The binder covered a stretch of strands and neighbouring loops on a MoaD/ThiS family protein from Euryarchaeota, a surface with hydrophobic side chains in the middle and several lysines along one edge. The starting design was an 84-residue minibinder that faced it with helices 3 and 4 and the loop between them.

Target sequence: MVKVKLFANFREIAGKKEIEIDAKDTEELLEKLAKIYPEFKKLYDYAILMVNGNIAKSNVKLKKDDTVAIFPPLSGG

Starting binder sequence: DNADEEELIELLEEAMNIFEEMRREKGSKEARRLLLDLIRRYMEKAEDPKKELVHMLIIAVEDWDFDDKEDADIIYNLFEKLAQ

The two are predicted to dock like this:
């Protein structure tokens, strides 16, 4: 299982700060999260993923016990 | 230029010191506000790709549950990447 740390709007939509999910890569992870929380898709265009402390610029393979943090775009200013 | 870089280093160091104090002691709304002010001042002078890291850092600090060690670890990692 991969641990997903949810931040800002993701956390508010889900009502919790983390979820465990089984996924082979970040693309599958995002698809599975959107099936659970359909409102997540609205945030994906500019969302930032961090895999084990490194920003994922493209699809990244995932292993058991990896940690993925997902951040929505910064708004305001 | 060197003046902007030195200011960025000083802002980052001060922010990291406040963050570490908040980790060691009970965090507060006022401490979070001071920390965010420093990070936002850093953001104003930062250039890509560091702006993306600062964006994530602001979000993480805003959402920081002071009792959550994993939240703090994520913030720590972002600070370390900015300091490189």
């Amino acid at each position: 299982m991969v641990k997903v740390k949810l931040f800002a709007n993701f956390r508010e939509i889900a009502g919790k700060k983390e979820i465990e999910i089984d996924a082979k890569d970040t693309e599958e992870l995002l698809e599975k999260l959107a099936k659970i929380y359909p409102e997540f898709k609205k945030l994906y265009d500019y969302a930032i993923l961090m895999v084990n402390g490194n920003i994922a610029k493209s699809n990244v393979k995932l292993k058991k016990d990896d940690t993925v943090a997902i951040f929505p775009p910064l708004s305001g200013g | 230029d060197n003046a902007d870089e030195e200011e960025l280093i000083e802002l980052l160091e001060e922010a990291m010191n406040i963050f570490e104090e908040m980790r060691r002691e009970k965090g507060s709304k006022e401490a979070r506000r001071l920390l965010l002010d420093l990070i936002r001042r850093y953001m104003e002078k930062a250039e890509d790709p560091k702006k993306e890291l600062v964006h994530m850092l602001i979000i993480a600090v805003e959402d920081w549950d002071f009792d959550d060690k994993e939240d703090a670890d994520i913030i720590y990692n972002l600070f370390e990447k900015l300091a490189q």

All structures and binding outcomes here were predicted, and none was checked by experiment. Each design was made from, and compared with, the best one so far, called the reference. Substituted positions always belong to the binder.

## Design 1: position 68

With D to S at position 68, in the loop before helix 4, computed binding stayed about level. The aspartate had formed salt bridges with the target's K5 and K17, while serine kept only a hydrogen bond to K5. A charge here appeared dispensable, but the starting design remained the reference.

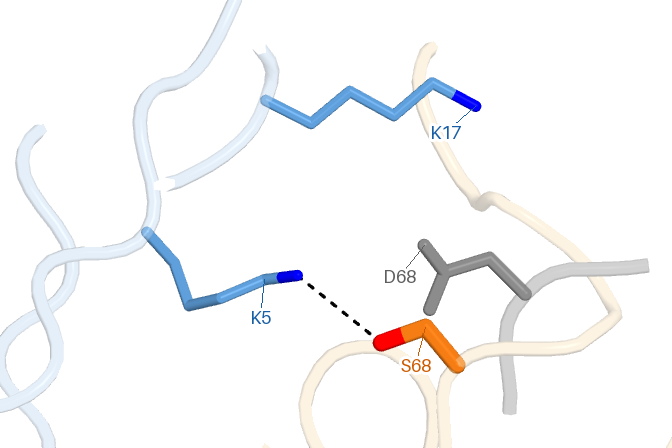
D to S at position 68 near target K5 and K17, with the old side chain gray, the new one orange and target residues blue. Dashes in these pictures mark polar contacts in a single prediction; some don't hold up in repeat predictions, and the text doesn't count them.

## Design 2: position 71

D to Q at position 71, in helix 4, made little difference to computed binding. Salt bridges to the target's K5 and R11 gave way to contact with its F7. Binder D63 picked up a salt bridge to R11, which may have compensated. The substitution was not kept.

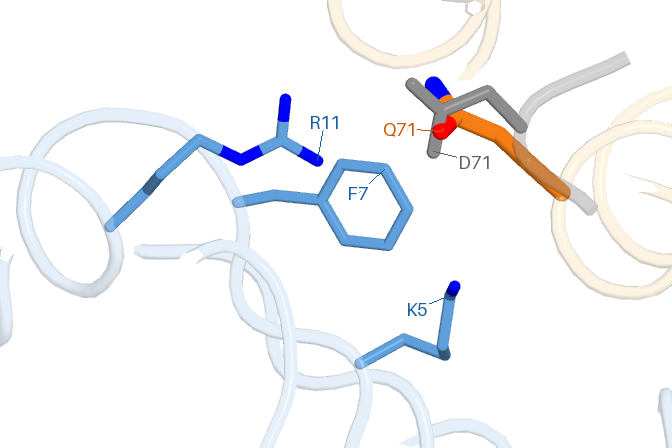
D to Q at position 71, with target K5, F7 and R11.

## Design 3: position 74

Computed binding held steady after I to L at position 74, in helix 4. Isoleucine had rested against the target's K5 and F7, and leucine lay against F7 and F71. Either hydrophobic shape seemed to suit this aromatic patch, and isoleucine stayed.

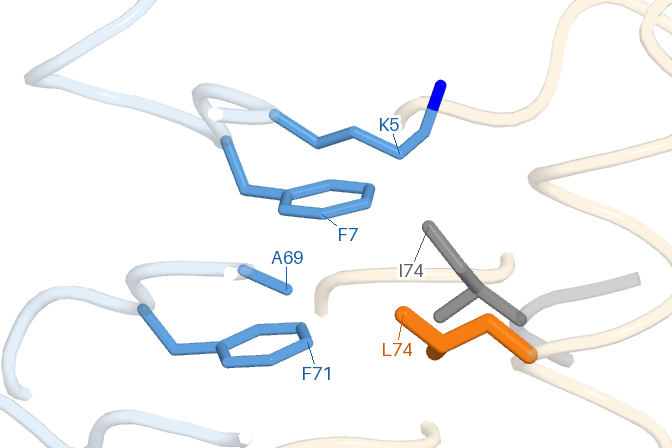
I to L at position 74, with target K5, F7, A69 and F71.

## Design 4: positions 56 and 68

M to F at position 56, in helix 3, together with D to W at position 68, sent computed binding down sharply. No reliable complex was predicted. The methionine had nestled among the target's I48, M50, I55 and F71, where a rigid ring might fit poorly, but the tryptophan also removed the salt bridges to K5 and K17. Either could have been responsible, and both were dropped.

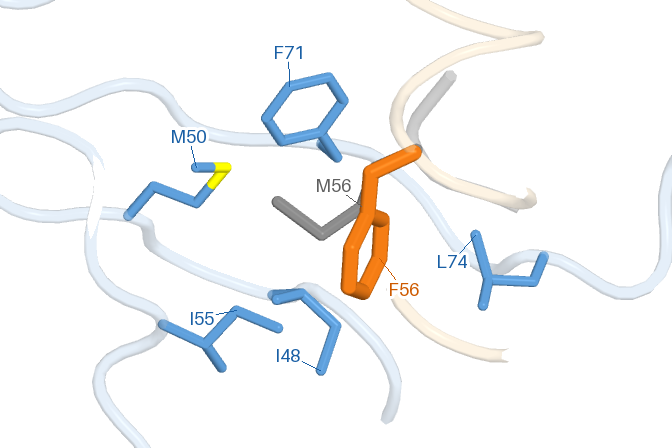
M to F at position 56, with target I48, M50, I55, F71 and L74.

## Design 5: position 74

For I to Q at position 74, computed binding went down. Glutamine touched the target's F7 and F71, just as leucine had without penalty. The likely difference was chemistry, since a polar amide is costly to bury against aromatic rings. Isoleucine was retained.

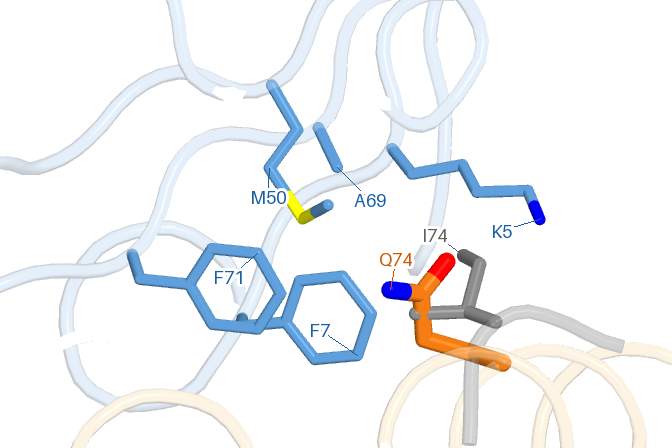
I to Q at position 74, with target K5, F7, M50, A69 and F71.

## Design 6: positions 65 and 81

Pairing D to S at loop position 65 with K to Q at position 81, in helix 4, left computed binding essentially unchanged. Serine only grazed the target's K17, formerly a salt-bridge partner. Glutamine preserved the lysine's hydrogen bond to the backbone of target G53 but lost the one to N54. Neither charge looked essential, and the reference stood.

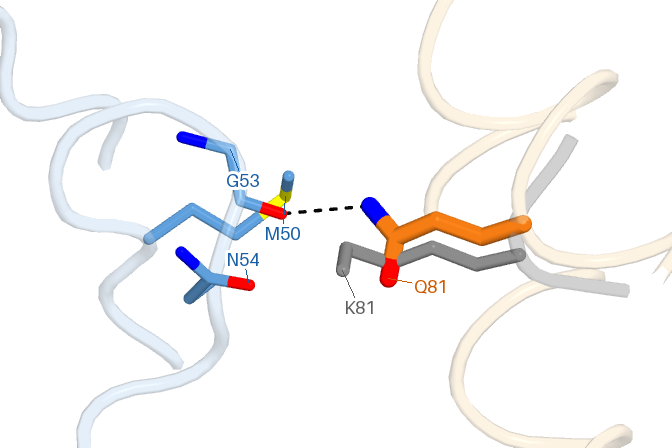
K to Q at position 81, with target M50, G53 and N54.

## Design 7: position 63

Computed binding went up with D to Q at position 63, in helix 3. Glutamine kept the aspartate's contact with target F7 and the backbone-mediated hydrogen bonds to A8 and R11, and it also leaned against R11. Binder A60 reached target F71, although binder D71 lost its salt bridge to R11. A longer, neutral side chain probably sat more comfortably beside the F7 ring. This became the reference.

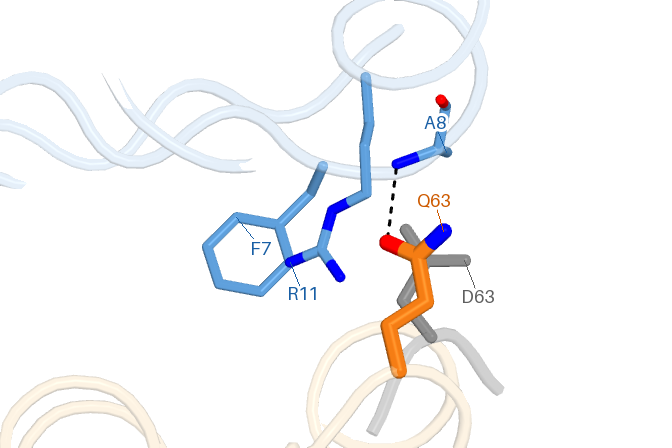
D to Q at position 63, with target F7, A8 and R11.

## Design 8: positions 52, 53, 70 and 78

This design combined E to A at position 52 and L to F at position 53, in helix 3, with E to W at position 70 and L to M at position 78, in helix 4. Computed binding fell steeply. Alanine gave up contact with the target's I48 and L74, and tryptophan lay across K3, K5 and E18 without the glutamate's salt bridges to those lysines. Phenylalanine reached target M50, and methionine added F71. The losses presumably outweighed the new packing, though no single cause was isolated. None was kept.

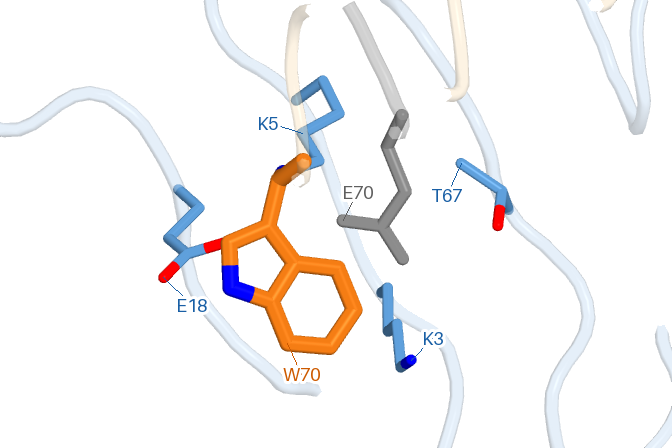
E to W at position 70, with target K3, K5, E18 and T67.

## Design 9: positions 2 and 77

N to P at position 2, in helix 1, and N to A at position 77, in helix 4, together raised computed binding. Position 2 had no lasting contact with the target, and alanine sat against target G53 as asparagine had, so the contacts did not explain the gain. Alanine does favor helices and might suit a close approach to glycine. Both were carried forward.

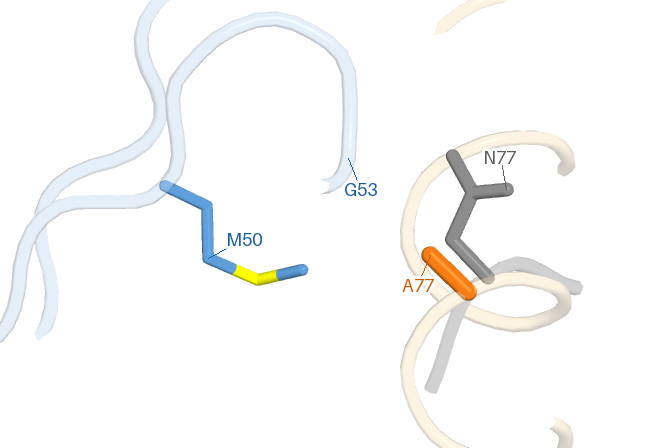
N to A at position 77, with target M50 and G53.

## Design 10: positions 5, 47, 55 and 81

The substitutions were E to R at position 5 in helix 1, E to P at loop position 47, H to Q at position 55 in helix 3, and K to M at position 81. Computed binding went up. Positions 5 and 47 made no persistent target contact. Glutamine reproduced the histidine's packing and backbone hydrogen bond with target L74, and methionine lay against N54 and I55 as lysine did in the reference. Binder I74 gained contact with target M50, hinting at tighter hydrophobic packing. The credit could not be divided, and all four entered the reference.

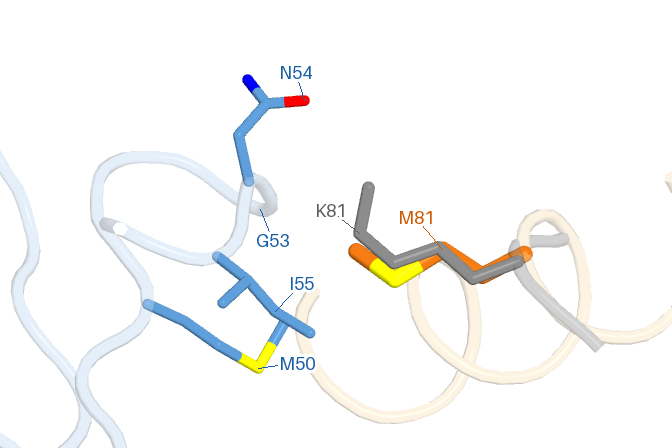
K to M at position 81, with target M50, G53, N54 and I55.

## Design 11: position 78

After L to K at position 78, computed binding dropped a long way. Leucine had covered the target's M50, and with lysine the binder could no longer be placed with confidence. Burying a charge against this nonpolar surface was the probable cost, and leucine stayed.

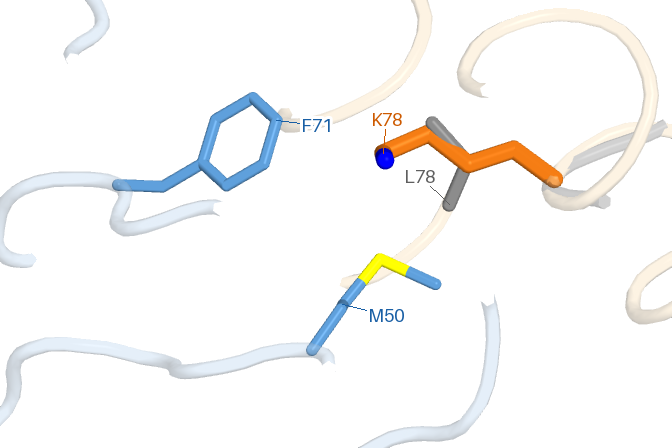
L to K at position 78, with target M50 and F71.

## Design 12: position 70

E to K at position 70 lowered computed binding. Glutamate had lain against the target's K3, K5 and T67 and formed a salt bridge with K3. Lysine touched only K5, and binder I74 lost target M50. The reversed charge was probably repelled by the lysine-rich strand, and it was discarded.

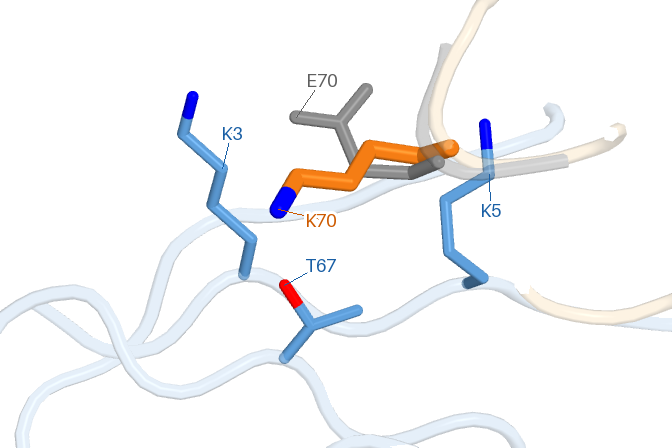
E to K at position 70, with target K3, K5 and T67.

## Design 13: positions 65 and 70

Computed binding went far down when D to I at position 65 was joined by E to V at position 70. The prediction gave no dependable arrangement of the chains. Hydrophobic side chains had replaced the acidic partners of target K17 and K3, plausibly a poor match for that charged edge, though their effects were not separated. Both acids were retained.

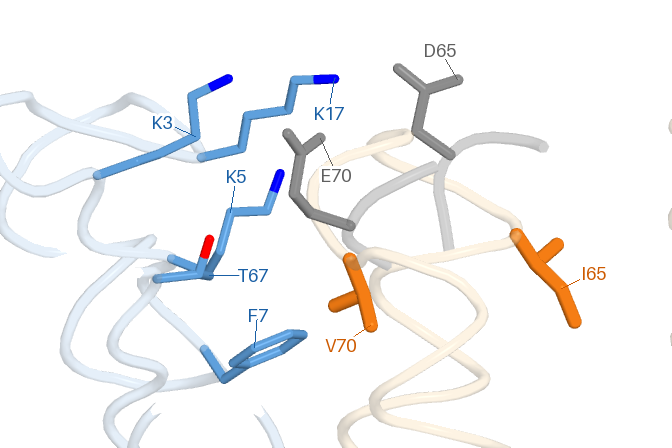
E to V at position 70 and D to I at position 65, laid onto the reference pose, with target K3, K5, F7, K17 and T67.

## Design 14: position 81

M to Q at position 81 produced no clear shift in computed binding. Contact with the target's N54 and I55 was exchanged for a hydrogen bond to the G53 backbone, and binder I74 lost target M50. The position seemed to accept either polar or nonpolar contact, suggesting that methionine alone had not driven the gain in design 10. The reference kept methionine.

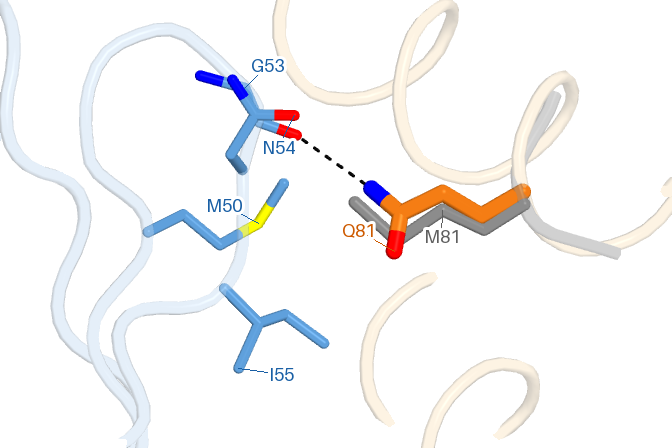
M to Q at position 81, with target M50, G53, N54 and I55.

## Design 15: position 71

D to W at position 71 brought computed binding down heavily. Tryptophan traded the salt bridge with target K5 for contact with K5, F7 and K17, while binder A60 lost target F71. Since neutral glutamine had been tolerated earlier, bulk was a likelier cause than the missing charge. Aspartate stayed.

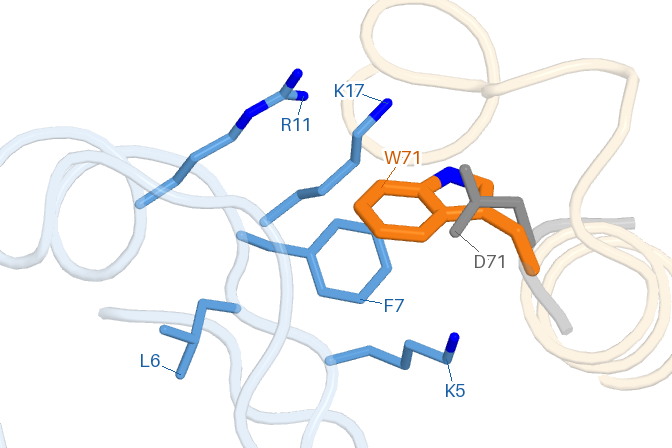
D to W at position 71, with target K5, L6, F7, R11 and K17.

## Design 16: positions 65 and 71

With D to W at position 65 and D to Q at position 71, computed binding fell markedly. The aspartates had paired with target K17 and K5, and the variant yielded no trustworthy complex. Glutamine at 71 had been harmless in the starting design, so suspicion fell on the tryptophan or on removing both acids at once. Neither substitution was adopted.

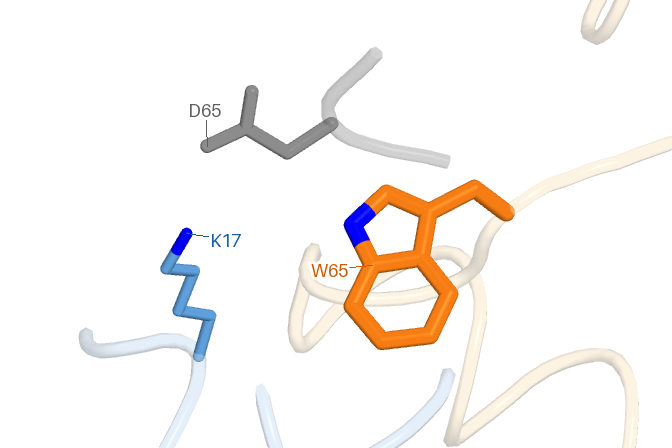
D to W at position 65, laid onto the reference pose, with target K17.

## Design 17: positions 37 and 52

Computed binding rose with D to G at position 37, in helix 2, plus E to Q at position 52. Position 37 had no stable target contact, and glutamine rested on target I48 as glutamate had. A neutral amide might be easier to hold against isoleucine, but the contacts left the gain unexplained. The pair joined the reference.

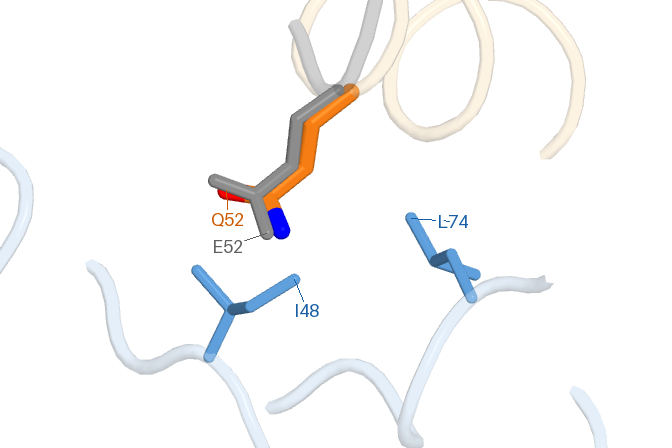
E to Q at position 52, with target I48 and L74.

## Design 18: positions 29 and 61

K to E at position 29, in helix 2, and V to A at position 61, in helix 3, took computed binding far down. Neither original residue had consistently touched the target, yet no convincing complex was predicted. The contacts offered no explanation, though the binder's own fold may have suffered. Both were rejected.

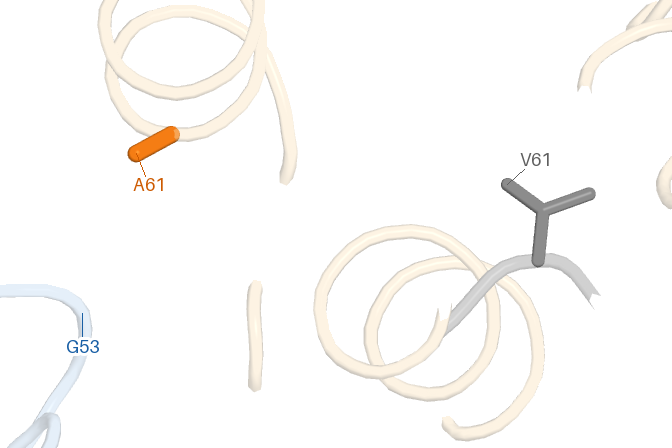
V to A at position 61, laid onto the reference pose, with target G53.

## What the predictions favored

Design 17 was the best overall, with a confidently modelled interface and computed binding far above the start. It carried the substitutions from designs 7, 9, 10 and 17.

Final binder sequence: DPADREELIELLEEAMNIFEEMRREKGSKEARRLLLGLIRRYMEKAPDPKKQLVQMLIIAVEQWDFDDKEDADIIYALFEMLAQ

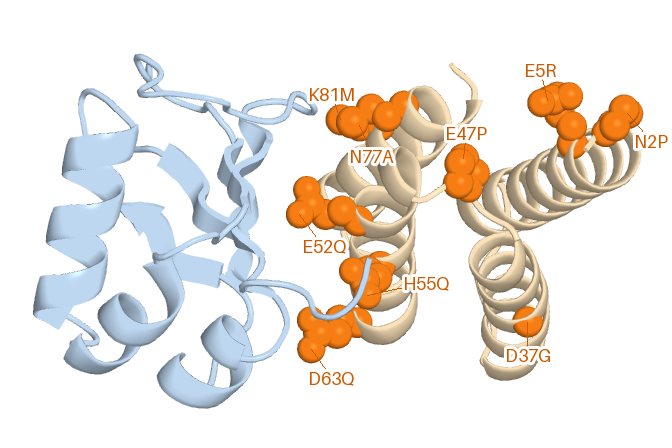
The final complex, with the target pale blue, the binder pale orange and side chains that differ from the start as orange spheres.

The predictions favored hydrophobic cover for the target's F7, I48, M50 and F71, supplied by binder M56, I59, A60, I74 and L78. Leucine served equally at 74, whereas glutamine there or lysine at 78 was unfavorable.

Around that core, glutamine at 63, beside target F7, A8 and R11, was the only substitution that raised computed binding on its own. Q52 against target I48, Q55 against L74 and A77 against G53 arrived in favorable combinations, and position 81 accepted methionine or glutamine.

Along the edge formed by target K3, K5 and K17, the predictions favored an acid at binder position 70 and acidic or modestly sized polar residues at 65, 68 and 71. They argued against a positive charge at 70 and tryptophan at 71, and every design that put a hydrophobic side chain at any of these four positions lost much of its computed binding.